# Editing a nanobody against 6-carboxy-5,6,7,8-tetrahydropterin synthase

The starting design is a 118-residue nanobody aimed at 6-carboxy-5,6,7,8-tetrahydropterin synthase from the Terrabacteria group. Every structure and binding outcome here comes from computation, not measurement.

Target sequence: MYQLVVQVSFCGAHFLRDYEGPCANLHGHNYRVEARVSGSQLDGSGMLVDFKRVKQLLEDIVCPFDHRVTNEVPPFDEMNPTAENMARFVYGRLTEAVRPLGLKVDSVGIWETEKYGAFYSPGE

Starting nanobody: EVQLVESGGGLVQAGGSLRLSCAASGSIFEIYRSRWYRQAPGKQRELVASISDSGRIKYVDSVKGRFTISRDNAENTLYLQMNSLKPEDTAVYYCWDLIQGLLVERYWGQGTQVTVSS

In silico complex, binder last:
């Protein structure tokens, strides 16, 4: 079993609906997104997959949020763009994207700051 | 695939009551938001009631105090209890769910007719 870790970043703003506190007001983050992807089969070059390919897939998934108010980007027009919900969203999209490569997404993490992040992993 | 099936519509006299149901079936992890919409003849579809995953409820002013939205999470079933029905409530009623599977997607029911006679 081999696992790759890939990280990308983007800038966005959001606010939390149905919430009492400062996060109910529009505010911005420099998000860092981490994906862990695994598989067992190496290719002829001894790689599970080219890192740049997974990085590009992850960038494509987060691109709609970059320099945007996240609340305007579906599905976050209807659900709160919490780090937890964003992690699960990216997990779902990346899982779909890497399935043709025979790979599994183990987790996705979203950091809103250098110190605070949320990870999503399937519970089984 | 997720499917939404409405039931409980029909013909009722003004002042009467009906209870609409919308059962969601398929591979469902979570329902983030549920809504009832209605569309009267010659009008655009309008929101009637909404309930979020946190339980926050909204109603259009014309139905406040008469209609109650609720959801049974164990059965993945959305309800609309309609009391004190008026002829202006006559419409096709649609359920709508925002559902988490692998992806988050929006689902519509096929609609159920509610007709309120005077």
């Amino acid at each position: 079993m081999y696992q790759l870790v890939v990280q990308v970043s983007f800038c966005g703003a959001h606010f939390l609906r149905d919430y009492e506190g400062p996060c109910a007001n529009l505010h911005g983050h420099n998000y860092r997104v981490e994906a862990r992807v695994s598989g067992s089969q190496l290719d002829g070059s001894g790689m599970l997959v080219d890192f740049k390919r997974v990085k590009q897939l992850l960038e494509d998934i987060v691109c709609p949020f970059d320099h945007r108010v996240t609340n305007e980007v579906p599905p976050f027009d209807e659900m709160n763009p919490t780090a937890e919900n964003m992690a699960r969203f990216v997990y779902g999209r990346l899982t779909e994207a890497v399935r043709p490569l025979g790979l599994k997404v183990d987790s996705v993490g979203i950091w809103e700051t250098e110190k605070y992040g949320a990870f999503y992993s399937p519970g089984e | 695939e997720v499917q939404l099936v409405e039931s409980g519509g029909g013909l009722v006299q003004a002042g009467g009551s009906l209870r609409l149901s919308c059962a969601a079936s398929g591979s469902i992890f979570e329902i983030y938001r549920s809504r009832w919409y209605r569309q009267a003849p010659g009008k655009q579809r309008e929101l009637v009631a909404s309930i979020s995953d946190s339980g926050r409820i909204k109603y259009v002013d014309s139905v406040k105090g008469r209609f109650t939205i609720s959801r049974d999470n164990a059965e993945n079933t959305l309800y609309l209890q309609m009391n004190s029905l008026k002829p202006e409530d006559t419409a096709v009623y649609y359920c709508w769910d925002l559902i988490q599977g692998l992806l988050v997607e929006r689902y519509w029911g096929q609609g159920t007719q509610v007709t309120v006679s005077s």

Residues are numbered sequentially along each chain, without an antibody numbering scheme. The nanobody's CDR3 lies against a target helix, with Gln100, Leu102 and Leu103 along the stretch from Arg88 to Glu96. Nearby target loops supply Met79, which meets the binder's Tyr32 and Val104, and Glu78, which pairs with its Arg33 and Arg35. Further salt bridges link the binder's Glu30, Arg56 and Arg106 to the target's Arg88, Asp18 and Asp77, respectively.

Each mutant is made from, and compared with, the best design so far.

## Mutant 1

Q: What's the binding verdict on Arg56Asn with Leu98Val?

A: Unfavorable: weaker predicted binding. Arg56 in CDR2 forms a salt bridge with the target's Asp18, and Leu98 in CDR3 rests against Glu78. Asparagine has no charge and valine has less reach, so either could loosen the fit. The mutant cannot be placed reliably on the target, leaving its new contacts unknown.

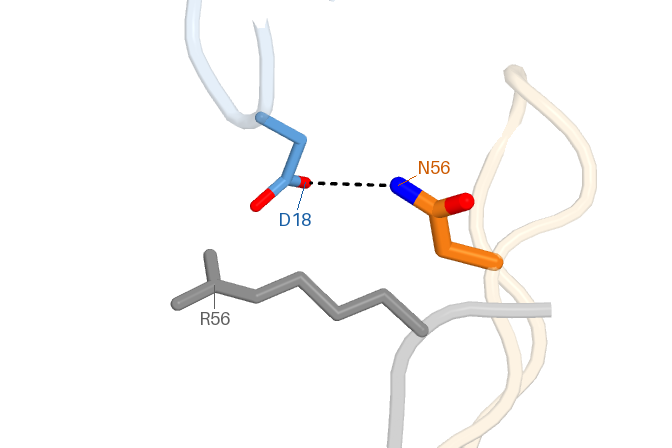
Arg56Asn beside Asp18, with the old side chain in gray, the new one in orange and the target's residues in blue. Throughout, dashed lines are the polar contacts of just the one model drawn; a bond that most other predictions lack is treated as absent in the text.

## Mutant 2

Q: Should I worry about Leu103Val with Arg106Thr?

A: Yes, binding is predicted to worsen greatly. Leu103 lies against Gly92, Arg93 and Glu96 on the target helix, while Arg106 pairs with Asp77. No dependable binding position emerges for the mutant. Shortening the leucine and removing the charge plausibly weakens CDR3's hold on both helix and loop.

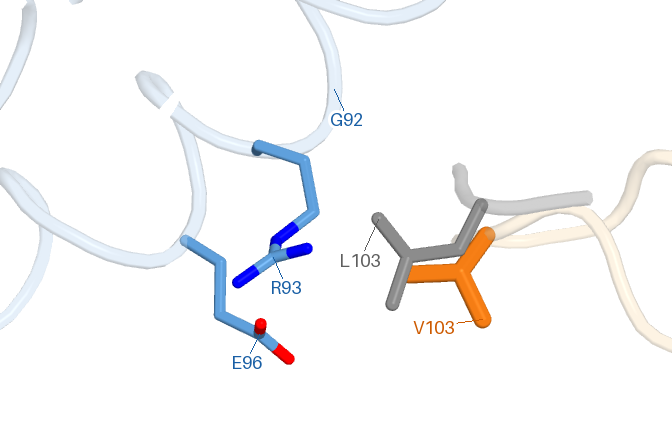
Leu103Val near the target's Gly92, Arg93 and Glu96, with the mutant laid onto the earlier design's pose.

## Mutant 3

Q: How would you describe the impact of Tyr32Glu with Arg56Asn?

A: Negative, according to the prediction. Tyr32 in CDR1 leans on the target's Met79, a greasy neighbor that should suit glutamate poorly. Asn56 again gives up the charge facing Asp18. The mutant's placement is uncertain, and the blame cannot be divided between the edits.

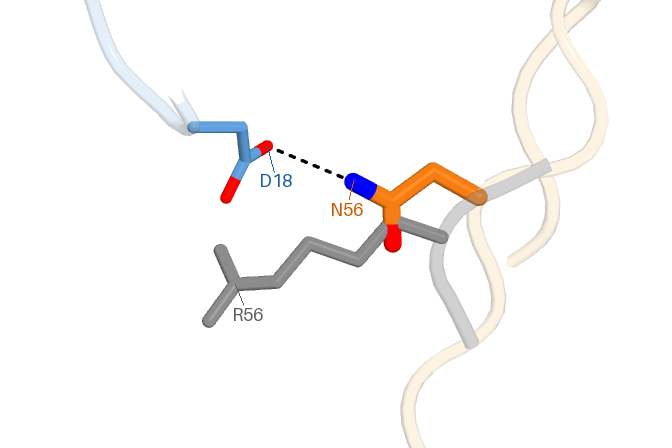
Arg56Asn next to the target's Asp18.

## Mutant 4

Q: Glu30Asn with Tyr32Pro: good idea or bad idea for binding?

A: A good idea, as predicted affinity rises. Both edits are in CDR1. Proline keeps the contact that tyrosine makes with the target's Met79, while Asn30 loses glutamate's salt bridge to Arg88 and finds no lasting partner. These contacts don't explain the gain. The mutant becomes the best design so far, and both edits carry forward.

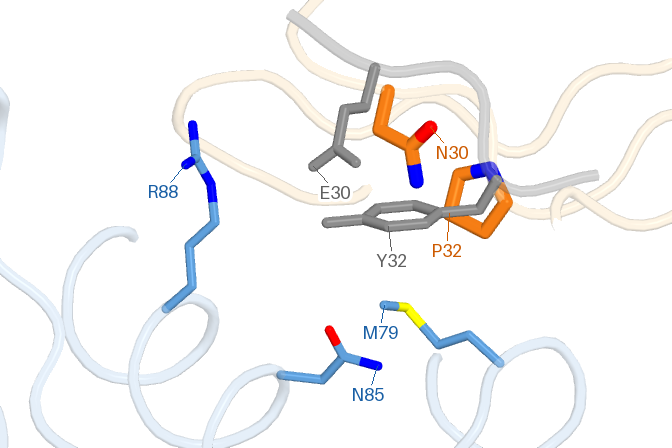
Tyr32Pro and Glu30Asn with the target's Met79, Asn85 and Arg88.

## Mutant 5

Q: Does Gln100Tyr with Leu102Tyr sacrifice binding strength?

A: Yes, a great deal of predicted strength is lost. Gln100 rests on the target's Arg88, and Leu102 now nestles against Tyr91, Gly92, Thr95 and Glu96. With both tyrosines, no convincing complex forms in the model. A ring may be too bulky where leucine lies close to the helix, though either edit could be responsible.

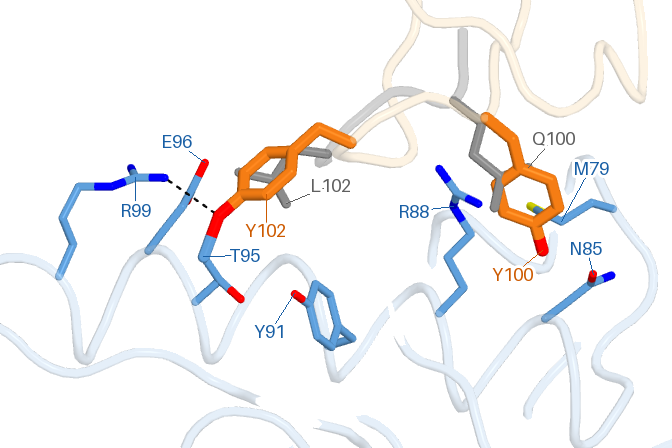
Leu102Tyr and Gln100Tyr among target residues including Met79, Arg88, Tyr91, Thr95 and Glu96.

## Mutant 6

Q: Does the mutant with Arg33Glu and Gly101Tyr bind less well than the best design so far?

A: Yes, far less well in the prediction. Arg33 in CDR1 holds the target's Glu78 through a salt bridge and a hydrogen bond to its backbone, so glutamate here would set like charges together. Gly101 only grazes Arg88, but tyrosine could restrict the bend of CDR3. The mutant has no trustworthy placement to check either idea against.

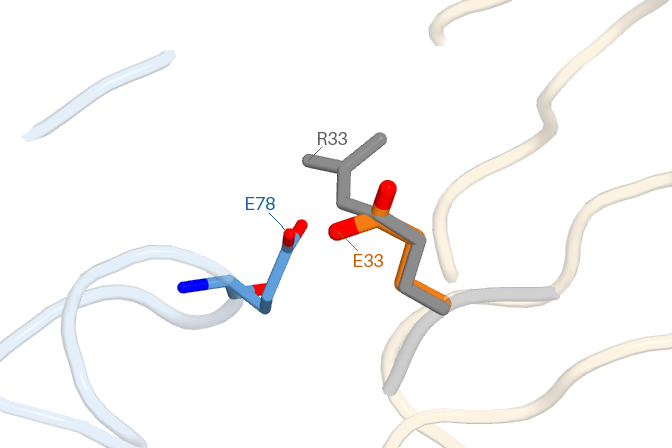
Arg33Glu facing the target's Glu78, with the mutant overlaid on the earlier design's pose.

## Mutant 7

Q: What's the binding verdict on Arg35Phe with Arg56Leu?

A: Strongly unfavorable: much weaker predicted binding. Arg35 in CDR1 pairs with the target's Glu78, and Arg56 with Asp18. Neither hydrophobic replacement can form a salt bridge, which may be why the model cannot settle on a bound arrangement.

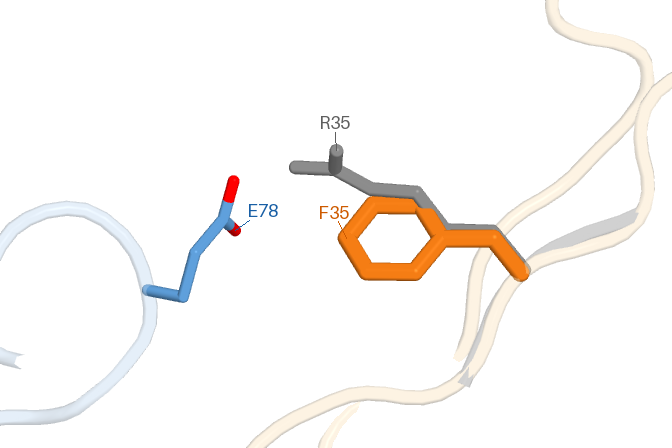
Arg35Phe near the target's Glu78, with the mutant superimposed on the earlier design's pose.

## Mutant 8

Q: Is Arg56Ser with Leu102Phe cause for concern?

A: Yes, binding is expected to fall sharply. Serine lacks the length and charge that Arg56 offers the target's Asp18. Phenylalanine puts another ring where Leu102 fits against the helix around Gly92. The new contacts are uncertain, but crowding there would also fit the result with Leu102Tyr.

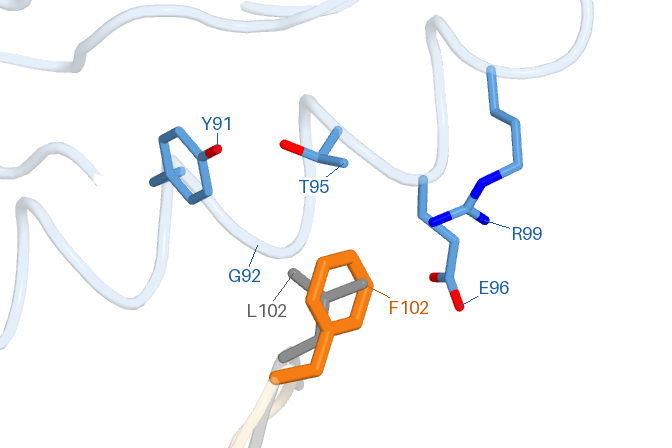
Leu102Phe beside the target's Tyr91, Gly92, Thr95, Glu96 and Arg99.

## Mutant 9

Q: What impact does Arg56Trp with Gly101Arg have on binding?

A: A negative one, by the model's estimate. Trp56 still lies against the target's Asp18, but a hydrogen bond replaces the salt bridge. Arg101, like glycine, only brushes the target's Arg88. The neutral bond may be a poor substitute, or the added charge near Arg88 may be unwelcome.

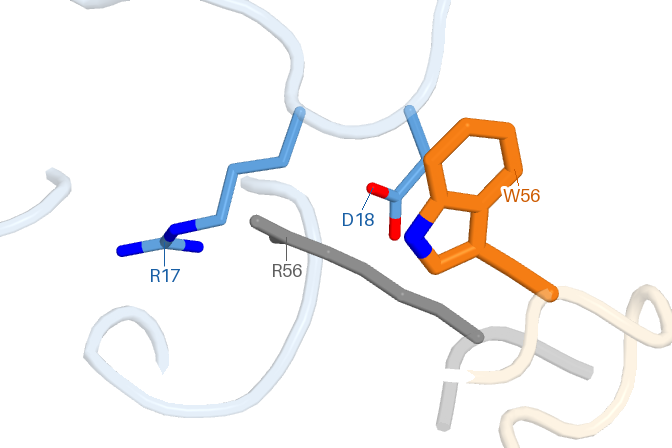
Arg56Trp with the target's Arg17 and Asp18.

## Mutant 10

Q: Is Pro32Tyr with Gln100Trp a good or bad idea for binding?

A: A good one: modelled affinity rises. The restored Tyr32 touches the target's Met79, as proline does. Where Gln100 meets only Arg88, Trp100 spreads across Met79, Asn85, Arg88 and Phe89, and adds a backbone hydrogen bond with Arg88. The broad ring plausibly fills the space between loop and helix, although its effect is not isolated.

Elsewhere, the binder's Lys58 gains a salt bridge to Asp18, its Ser54 loses a hydrogen bond to that residue, and its Phe29 leaves Arg88. This is now the best design so far, carrying Asn30, Tyr32 and Trp100.

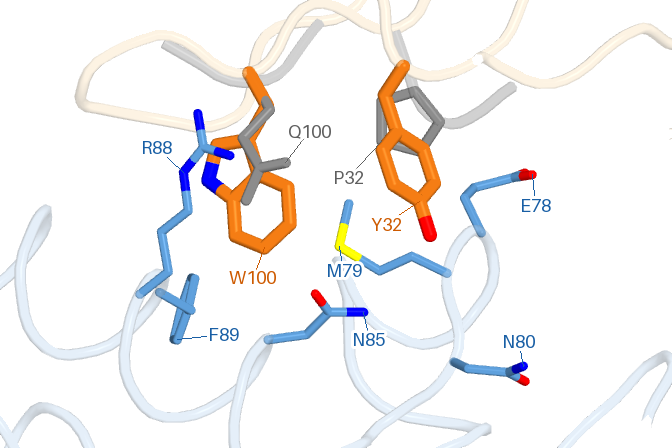
Gln100Trp and Pro32Tyr amid target residues including Met79, Asn85, Arg88 and Phe89.

## Mutant 11

Q: Does Arg35Asn with Leu98Asp cost binding strength?

A: Yes, the predicted cost is large. Asparagine cannot keep Arg35's salt bridge with the target's Glu78. Leu98 now only skims Glu78 and Met79, but aspartate would bring a negative charge close to that glutamate. Lost attraction and added repulsion could explain why no reliable complex emerges.

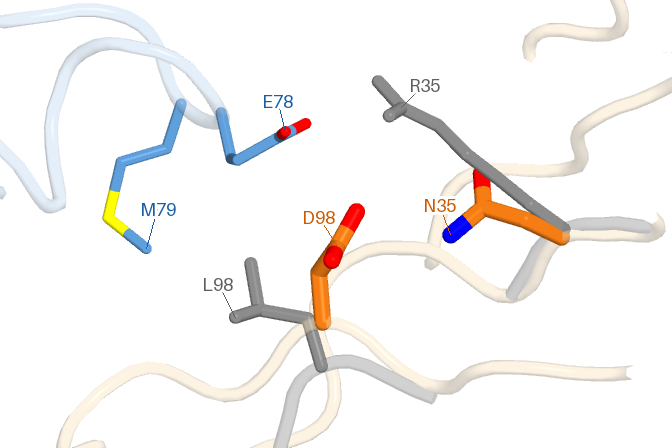
Leu98Asp and Arg35Asn near the target's Glu78 and Met79, with the mutant laid onto the earlier design's pose.

## Mutant 12

Q: Does the mutant with Arg35Lys and Asp53Ser bind less well than the best design so far?

A: No, it is predicted to bind better. Lys35 preserves arginine's salt bridge with the target's Glu78. Position 53 in CDR2 makes no persistent target contact as either aspartate or serine, so the contacts leave the gain unexplained. Shedding a negative charge may help against this acidic patch. Both edits carry forward in the new best design so far.

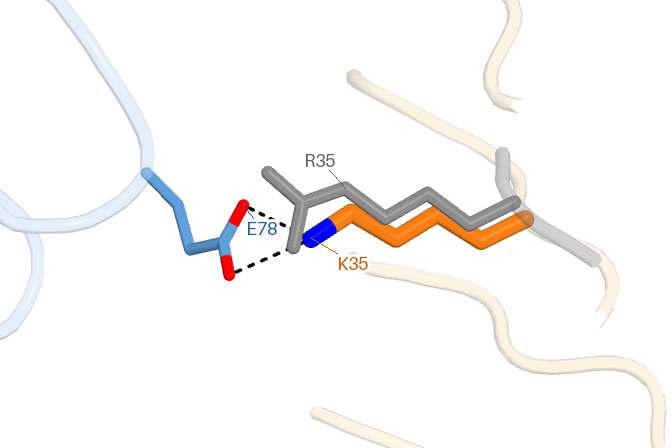
Arg35Lys facing the target's Glu78.

## Mutant 13

Q: What's the binding verdict on Lys35Arg with Leu102Ile?

A: Unfavorable: computed binding weakens. Position 35 stays paired with the target's Glu78. Ile102 keeps leucine's contacts with Gly92, Thr95 and Glu96 but loses Tyr91. Isoleucine branches closer to the backbone and may fit the helix less well, though the return to arginine could also matter.

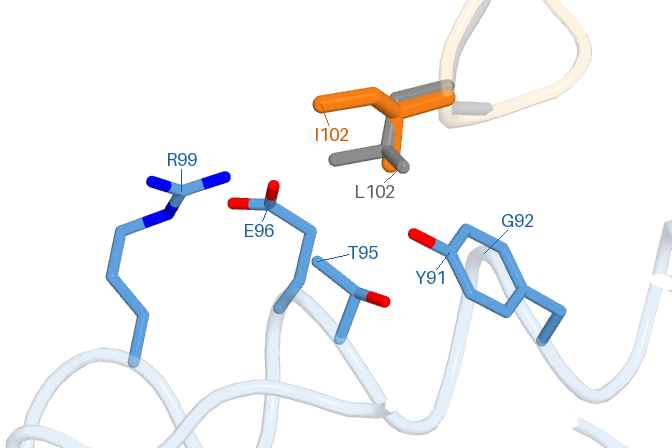
Leu102Ile alongside the target's Tyr91, Gly92, Thr95, Glu96 and Arg99.

## Mutant 14

Q: Should I be uneasy about Arg33Asn with Leu102Gln?

A: Yes, predicted binding worsens severely. Asparagine is neutral and probably too short to reproduce Arg33's hold on the side chain and backbone of the target's Glu78. Glutamine puts a polar group where Leu102 covers the helix from Tyr91 to Glu96. Either could hurt, and the mutant's position on the target is unresolved.

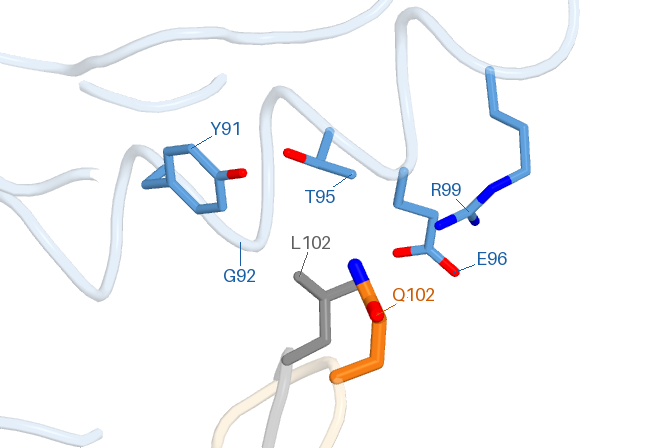
Leu102Gln near the target's Tyr91, Gly92, Thr95, Glu96 and Arg99.

## Mutant 15

Q: How would you describe the effect of Trp100Gln with Gly101Asp?

A: Negative, the prediction says. Gln100 keeps the contact and backbone hydrogen bond with the target's Arg88, but loses tryptophan's reach to Met79, Asn85 and Phe89. Asp101 hardly meets Arg88, just like glycine, and forms no salt bridge. The lost packing is a plausible cause, but aspartate may contribute.

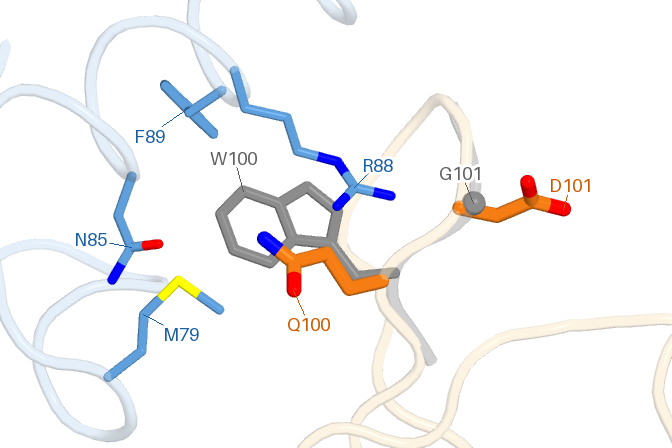
Trp100Gln and Gly101Asp with the target's Met79, Asn85, Arg88 and Phe89.

## Mutant 16

Q: Lys35Arg with Gly101Asp: good idea or bad idea for binding?

A: A bad idea, as predicted binding drops. Position 35 keeps its salt bridge to the target's Glu78, and position 101 still only grazes Arg88, so the contacts offer no explanation. Each edit also appears in another weaker mutant, but neither is tested alone.

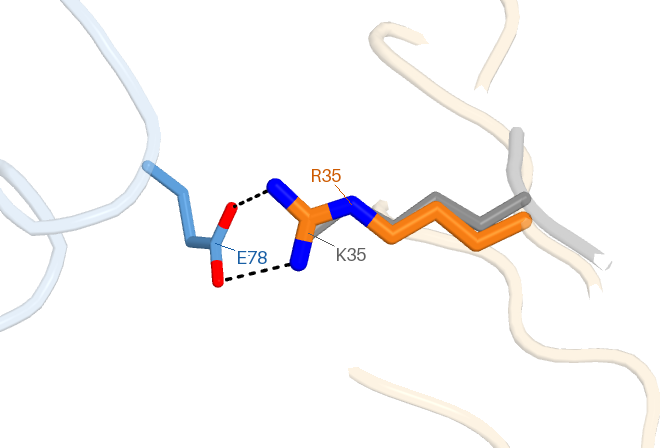
Lys35Arg beside the target's Glu78.

## What this target wants

The overall best is mutant 12, which differs from the start by Glu30Asn, Arg35Lys, Asp53Ser and Gln100Trp. It is predicted to bind far better than the starting design, with moderate confidence in the modelled interface.

Final nanobody: EVQLVESGGGLVQAGGSLRLSCAASGSIFNIYRSKWYRQAPGKQRELVASISSSGRIKYVDSVKGRFTISRDNAENTLYLQMNSLKPEDTAVYYCWDLIWGLLVERYWGQGTQVTVSS

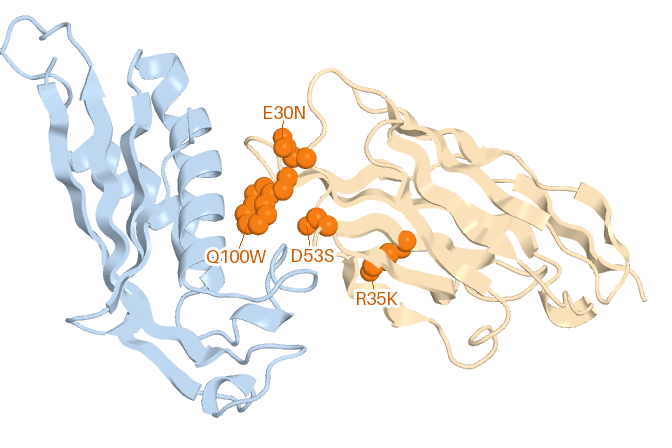
The whole final complex, with the target in pale blue, the binder in pale orange and the side chains that differ from the start as orange spheres.

Because the edits come in pairs, preferences at single positions remain inferences. The predictions favor positive side chains facing the target's acidic loops: Arg33 and Lys35 at Glu78, Arg106 at Asp77, and Lys58 at Asp18, with Arg56 resting alongside.

They also favor hydrophobic cover from CDR3. Trp100 spans the target's Met79 and the helix around Arg88, while Leu102 and Leu103 lie around Gly92. The binder's Tyr32 and Val104 add contact with Met79, and its Trp96 and Leu98 sit against Glu78.

The predictions discourage removing those positive charges, putting acidic residues near the target's Glu78 or Met79, and replacing the binder's Leu102 or Gly101. At 102, aromatic, polar and even isoleucine substitutions all appear in mutants with weaker predicted binding, as does every replacement tried for glycine at 101.